# Mutating a minibinder against a Lysobacter sigma factor

The target is an ECF-subfamily RNA polymerase sigma-70 factor from Lysobacter.

Target sequence: MDRHTIDANFEAKLQAHAGIVRKVAGSYAWSPHDRDDLMQDIVAALWQAWPTYDINRPFSTWMYRVALNVAISNVRGETRRRRHHIAYDPDLHDCEASTQSHEDDEHLALLQRAMQSLDPMNRALLMLYLDERSHREIAEVLGISESNVGTKLTRLKDRLRTTLAAA

Starting binder: MSSAALARFFERFLKELLASPGELNYEEAERRFDAFVEQSPDPFSPASLEVVLRLAYRLYELMRPR

Predicted structure:
Amino acid sequence: MDRHTIDANFEAKLQAHAGIVRKVAGSYAWSPHDRDDLMQDIVAALWQAWPTYDINRPFSTWMYRVALNVAISNVRGETRRRRHHIAYDPDLHDCEASTQSHEDDEHLALLQRAMQSLDPMNRALLMLYLDERSHREIAEVLGISESNVGTKLTRLKDRLRTTLAAA
Amino acid sequence: MSSAALARFFERFLKELLASPGELNYEEAERRFDAFVEQSPDPFSPASLEVVLRLAYRLYELMRPR
């Protein structure tokens, strides 16, 4: 297989699915600055993993797997760091987590609000469900069984109902 | 209009769908959405409204009573 052709295909596919990177980074970053850094980390990880991508499998599924792996690891590292840090200065956030809004950014901001109360795994689960991924795809992305996806979605449903009832 | 207003609009519509007796298909949800939008004082863009409808129906399918 021609390496130059494979690399050109990566750039085209990345451009066609760039919304996934923005969606994941926007959901898991603590600030707009951290979002830009996380987006860069995700793109770098995708490039690094590109030679292992199986062209017979959906690009978006592979992309989600890599991106969420990076993002969840980042949040877990930050959560551990914040719990350990005695004196901290809370990040200065605007009233909103996003910077500029386009139609895609508004879609992402709506998801961001709904997802901010969820732990990183349930956040990924809801994101993939709302993106209309099948239980099989969700299982593949998250590295769990299809049966476990169903159980987790049932628990997520109950949590969301409780959240809406409190409002 | 802020993203908070759109999120509150989304939440209110989702609650309306979940309160409905019986199962709603997308066309029925869309008709209810059109009426819901007409009653809202907030001027949301057509793209934002399409997003709200799509996400609310998808969540309704997840959350609806059996």

All structures and binding effects here are computed, not measured.

## Step 1: Ala7→Glu + Leu62→Met

Which way do these binder mutations move binding? Downward, in the prediction. Ala7 originally rests against target Arg113, and Leu62 against target Tyr129, Leu153 and Lys157. The variant has no reliable pose, so its contacts cannot explain the decline. The starting design remains the incumbent, the best so far.

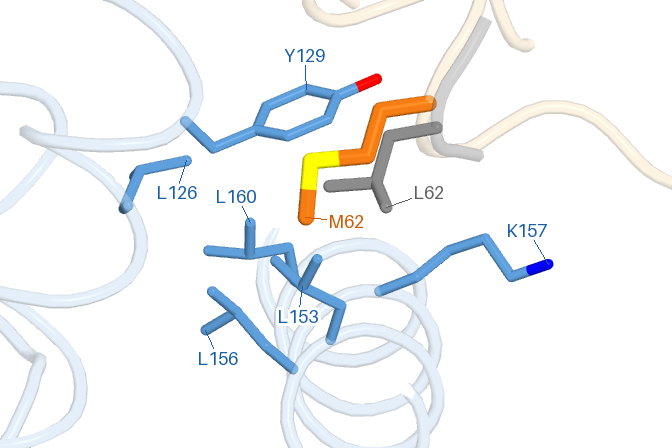
Leu62→Met near target Tyr129, Leu153 and Lys157, with the old side chain gray, the new one orange and target residues blue. Only one of the repeated predictions is pictured each time, with dashes for its possible hydrogen bonds; a bond that most other predictions lack is treated as absent in the text.

## Step 2: Arg58→Phe + Glu61→Ile

Does this pair weaken binding? Yes, it is predicted to. Arg58 hydrogen-bonds to the backbone of target Tyr129 and lies against target Leu130 and Glu132, while Glu61 only grazes that tyrosine. Phenylalanine's side chain cannot donate a hydrogen bond, a plausible cost, though the variant's placement is uncertain.

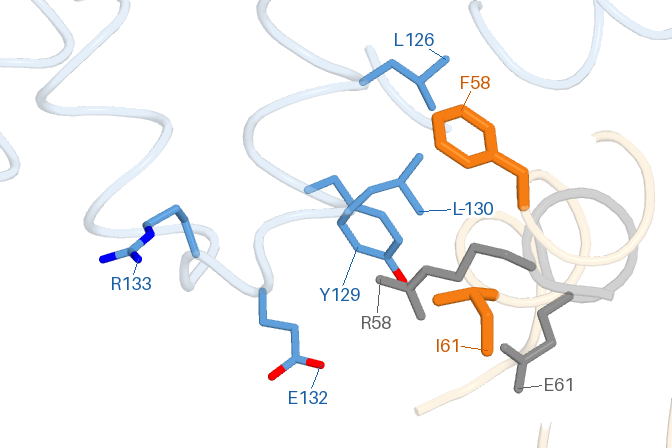
Arg58→Phe + Glu61→Ile beside target Tyr129, Leu130 and Glu132.

## Step 3: Ala7→Tyr + Leu55→Phe

Do these mutations favour binding or disfavour it? The prediction favours them, and this variant becomes the incumbent. On helix 1, Tyr7 keeps target Arg113 and adds Ala114. On helix 3, Phe55 keeps target His107, Leu111 and Leu130 and adds Leu110. The larger rings probably fill the interface better, though neither can be credited alone.

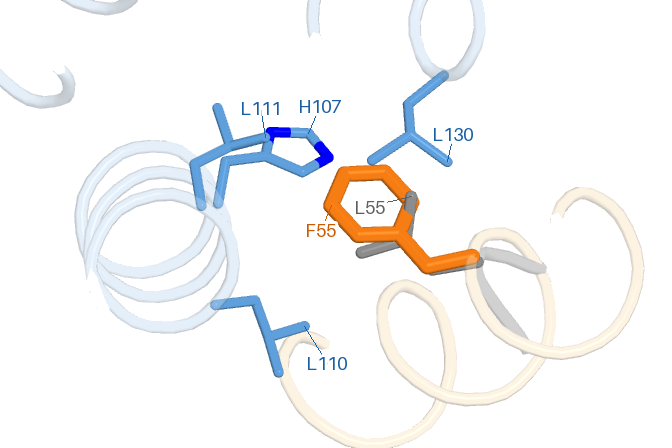
Leu55→Phe among target His107, Leu110, Leu111 and Leu130.

## Step 4: Tyr7→Phe + Arg58→Leu

What would you expect from this pair? Expect much weaker binding, so the incumbent stays. No dependable pose emerges. Position 7 loses its hydroxyl, and position 58 loses the group that bonded to target Tyr129. Together with step 2, this suggests that a greasy side chain cannot stand in for the arginine.

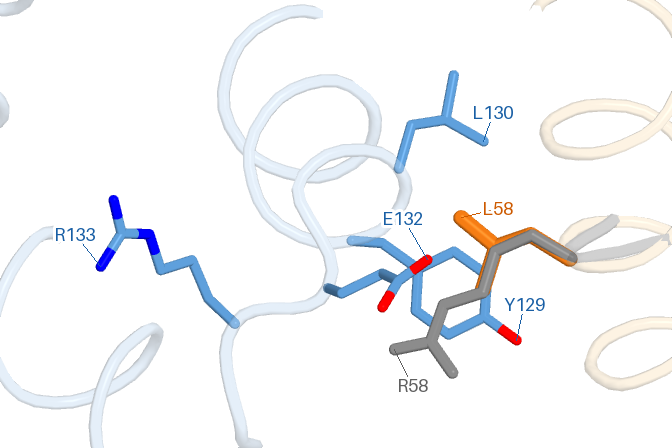
Arg58→Leu, overlaid on the earlier design's pose, near target Tyr129, Leu130 and Glu132.

## Step 5: Leu14→Arg + Arg58→Asn

Could these mutations give a tighter hold? No, the modelled hold is far looser, with no clear placement. Leu14 sat against target Leu164, an unlikely partner for a charge. Asparagine is polar but may be too short to reproduce Arg58's contacts.

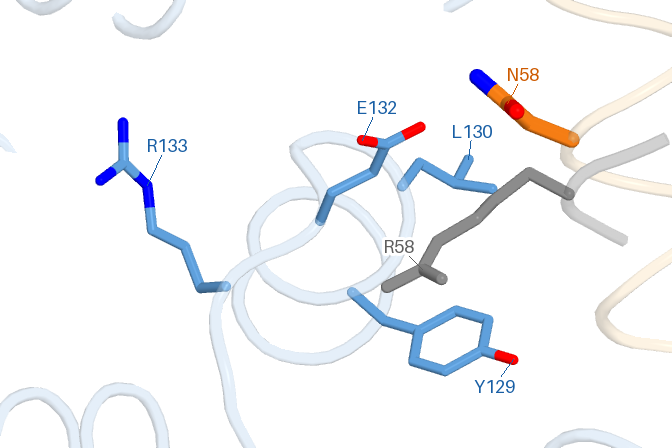
Arg58→Asn beside target Tyr129, Leu130 and Glu132.

## Step 6: Val51→Ile + Met63→Gln

Which binds more tightly, this variant or the incumbent? The incumbent, by a wide predicted margin. Val51 touches target His107 and Leu110, and Met63 lies along target Lys157, Leu160 and Arg161. Isoleucine might crowd its site, or glutamine's amide might pack poorly, but the pose is too uncertain to tell.

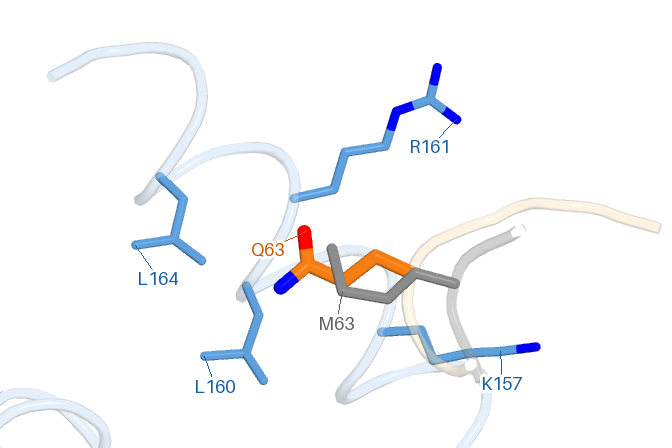
Met63→Gln near target Lys157, Leu160, Arg161 and Leu164.

## Step 7: Tyr7→Ile + Glu11→Ile

In which direction does binding move with two isoleucines? Downward: predicted binding deteriorates. Ile7 trades target Arg113 for Leu110 and Leu111, while Ile11 keeps target Leu164 and adds Ala167. However, the binder shifts, and its Leu6 and Phe10 leave target Leu110. New local contacts may come at the expense of the wider fit.

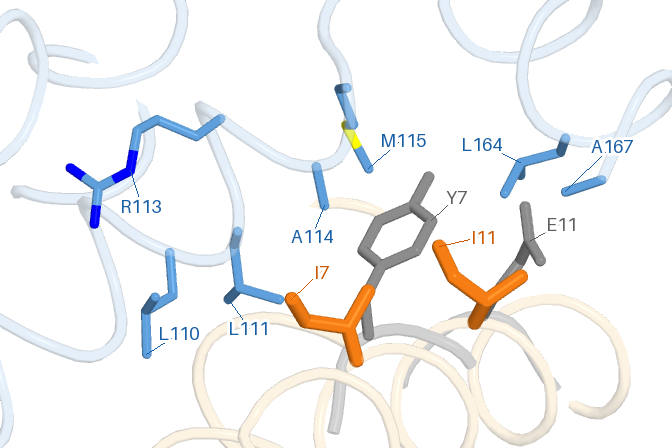
Tyr7→Ile + Glu11→Ile with target Leu110, Leu111, Arg113, Leu164 and Ala167.

## Step 8: Tyr7→Phe + Phe55→Leu

Does this combination weaken binding? Yes, according to the calculation. Phe7 retains tyrosine's partners and adds target Leu110, but Leu55 no longer reaches target Leu111, and binder Leu62 loses target Lys157. That fits a preference for a ring at 55, although the missing hydroxyl at 7 could also matter.

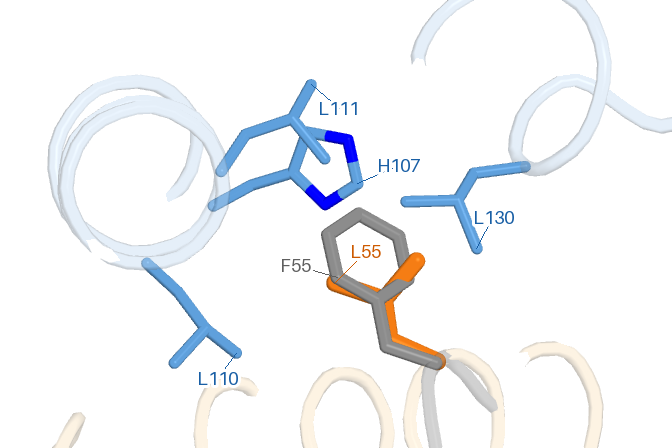
Phe55→Leu among target His107, Leu110, Leu111 and Leu130.

## Step 9: Ser3→Ala + Ser48→Ala

Does removing these hydroxyls favour binding or disfavour it? Neither, it seems: predicted binding is similar, and the incumbent stays. Position 3 now only brushes target Ala109. Position 48 loses its hydrogen bond to target Glu106 but stays in contact, so that bond may be worth little.

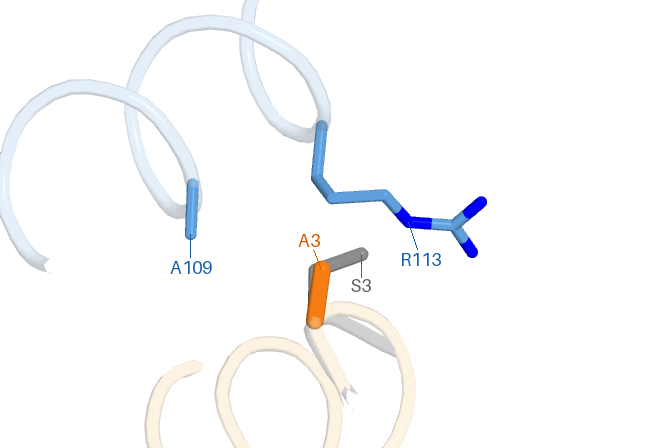
Ser3→Ala near target Ala109 and Arg113.

## Step 10: Phe10→Lys + Phe55→Tyr

What should happen when both phenylalanines change? Expect far weaker binding. Both rings lean on target Leu110, and Phe55 also meets target Leu111 and Leu130. Burying a charge or hydroxyl among leucines is generally costly, a likely explanation, though the variant cannot be placed with confidence.

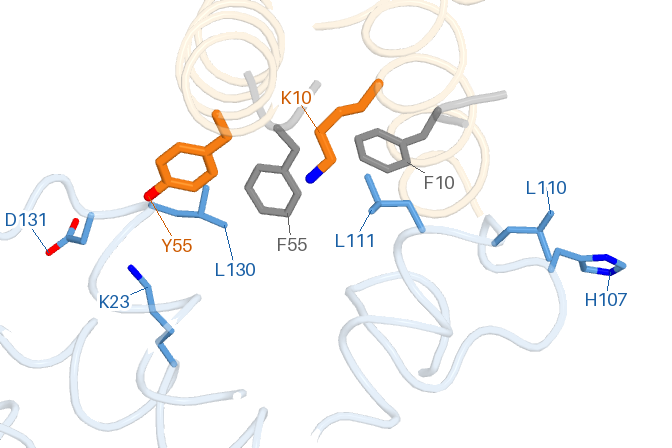
Phe10→Lys + Phe55→Tyr around target His107, Leu110, Leu111 and Leu130.

## Step 11: Phe10→Val + Leu62→Met

Could this pair tighten the hold? No, the computed hold is much looser, and the pose is unresolved. Valine may be too short to cover target Leu110, and it suits helices less well. Methionine at 62, also present in step 1, may fit less snugly beside target Tyr129.

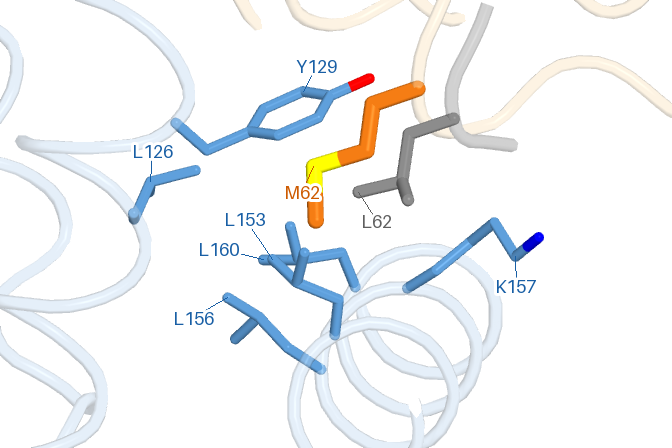
Leu62→Met beside target Tyr129, Leu153 and Lys157.

## Step 12: Met1→Ser + Val51→Thr

Between this variant and the incumbent, which binds more tightly? The variant, by prediction, so both mutations carry forward. Position 1 has no lasting target contact before or after. Thr51 gives up valine's packing against target His107 and Leu110 and merely skims Leu108, while binder Leu6 and Ser48 also lose contacts. These changes do not explain the gain.

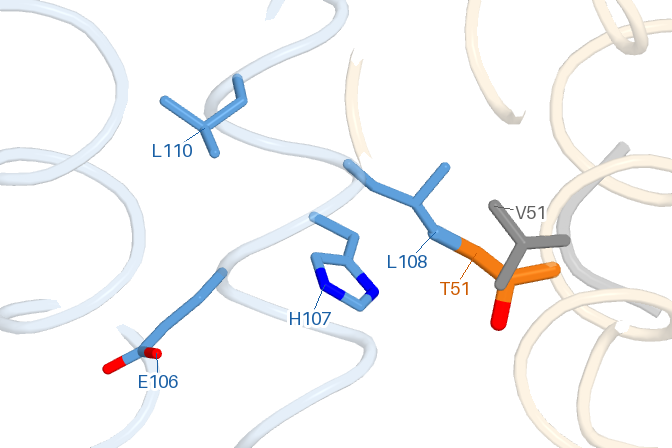
Val51→Thr near target His107, Leu108 and Leu110.

## Step 13: Pro43→His + Ala47→Ser

Which way does binding go with this pair? Upward: modelled binding improves, making a new incumbent. Position 43, in a loop, has no steady target partner in either form. On helix 3, position 47 moves from target Asp104 to Glu103. Serine may suit these acidic neighbours, but the contacts offer no clear cause.

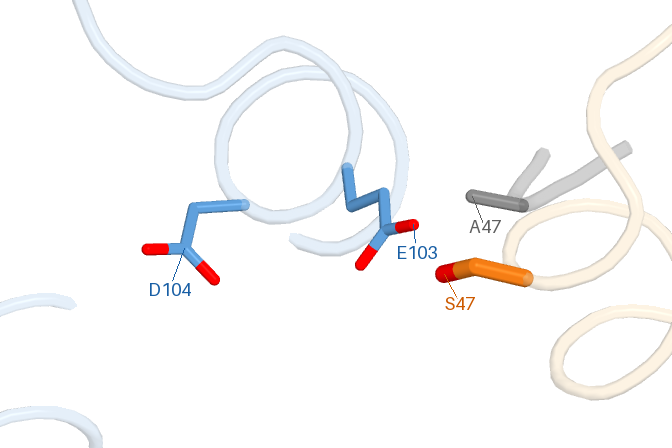
Ala47→Ser beside target Glu103 and Asp104.

## Step 14: Ala4→Glu + Phe10→Met

Do these mutations weaken binding? No, they are predicted to strengthen it, and both are kept. Ala4 hardly reached target Arg113, whereas Glu4 forms a salt bridge with it, perhaps offsetting the like charge of binder Arg8, now nearby. Met10, long and nonpolar, preserves the contact with target Leu110, which binder Leu6 also regains. Either mutation could contribute.

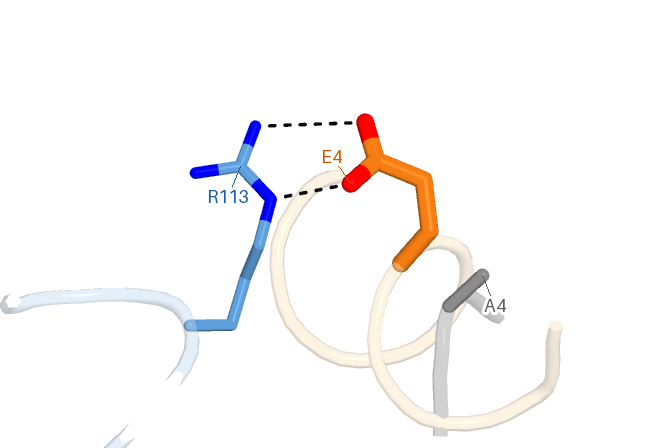
Ala4→Glu beside target Arg113.

## Step 15: Glu61→Gln + Met63→Leu

Is binding favoured or disfavoured by this pair? Disfavoured, in the model. Position 61 still only grazes target Tyr129. Leu63 keeps the backbone hydrogen bond to target Arg161 but exchanges methionine's packing along target Leu160, Arg161 and Leu164 for Lys157, perhaps for lack of reach. Binder Arg54 also loses its salt bridge to target Glu132.

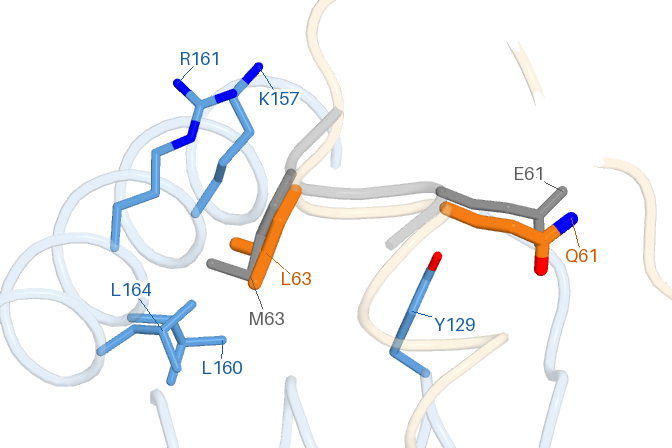
Glu61→Gln + Met63→Leu with target Tyr129, Lys157, Leu160, Arg161 and Leu164.

## Step 16: Tyr7→Phe + Glu11→Ile

What would you expect of these helix 1 mutations? Expect weaker binding, so the incumbent holds. Position 7 still meets target Leu110, Arg113 and Ala114, and position 11 still meets target Leu164. Binder Lys15 even gains a hydrogen bond to that leucine's backbone. The contacts leave the decline unexplained.

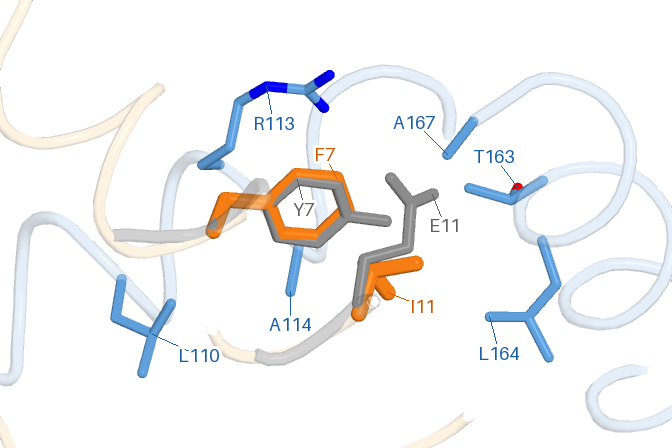
Tyr7→Phe + Glu11→Ile near target Leu110, Arg113, Ala114 and Leu164.

## What this target wants from a binder

The best design comes from step 14 and is predicted to bind far better than the start, with a confidently modelled interface. It carries Met1→Ser + Ala4→Glu + Ala7→Tyr + Phe10→Met + Pro43→His + Ala47→Ser + Val51→Thr + Leu55→Phe.

Final binder: SSSEALYRFMERFLKELLASPGELNYEEAERRFDAFVEQSPDHFSPSSLETVLRFAYRLYELMRPR

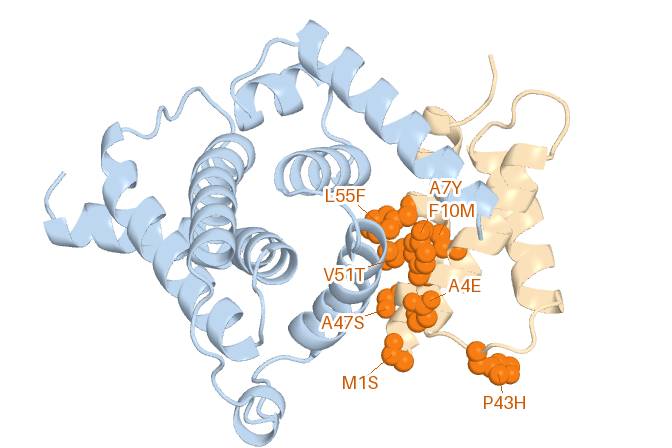
The final complex, with the target pale blue, the binder pale orange and side chains that differ from the start as orange spheres.

Because mutations came in pairs, individual preferences are inferences. The predictions favour a nonpolar centre: binder Phe55 against target Leu110, Leu111 and Leu130, supported by tyrosine at 7 and a sizeable hydrophobic residue at 10. Binder Leu14, Leu62 and the long, flexible Met63 cover the target stretch from Lys157 to Leu164.

Around that centre, they favour polar partners: binder Glu4 for target Arg113, binder Arg58 for the backbone of target Tyr129, and binder Arg54 for target Glu132. Small polar residues suit binder positions 47 and 51, both of which hydrogen-bond to target His107 in the final model, 47 through its backbone.

On the binder, the predictions argue against charge at 10 or 14, valine at 10, isoleucine at 11, tyrosine at 55, methionine at 62, and giving up Tyr7, Arg58 or Met63.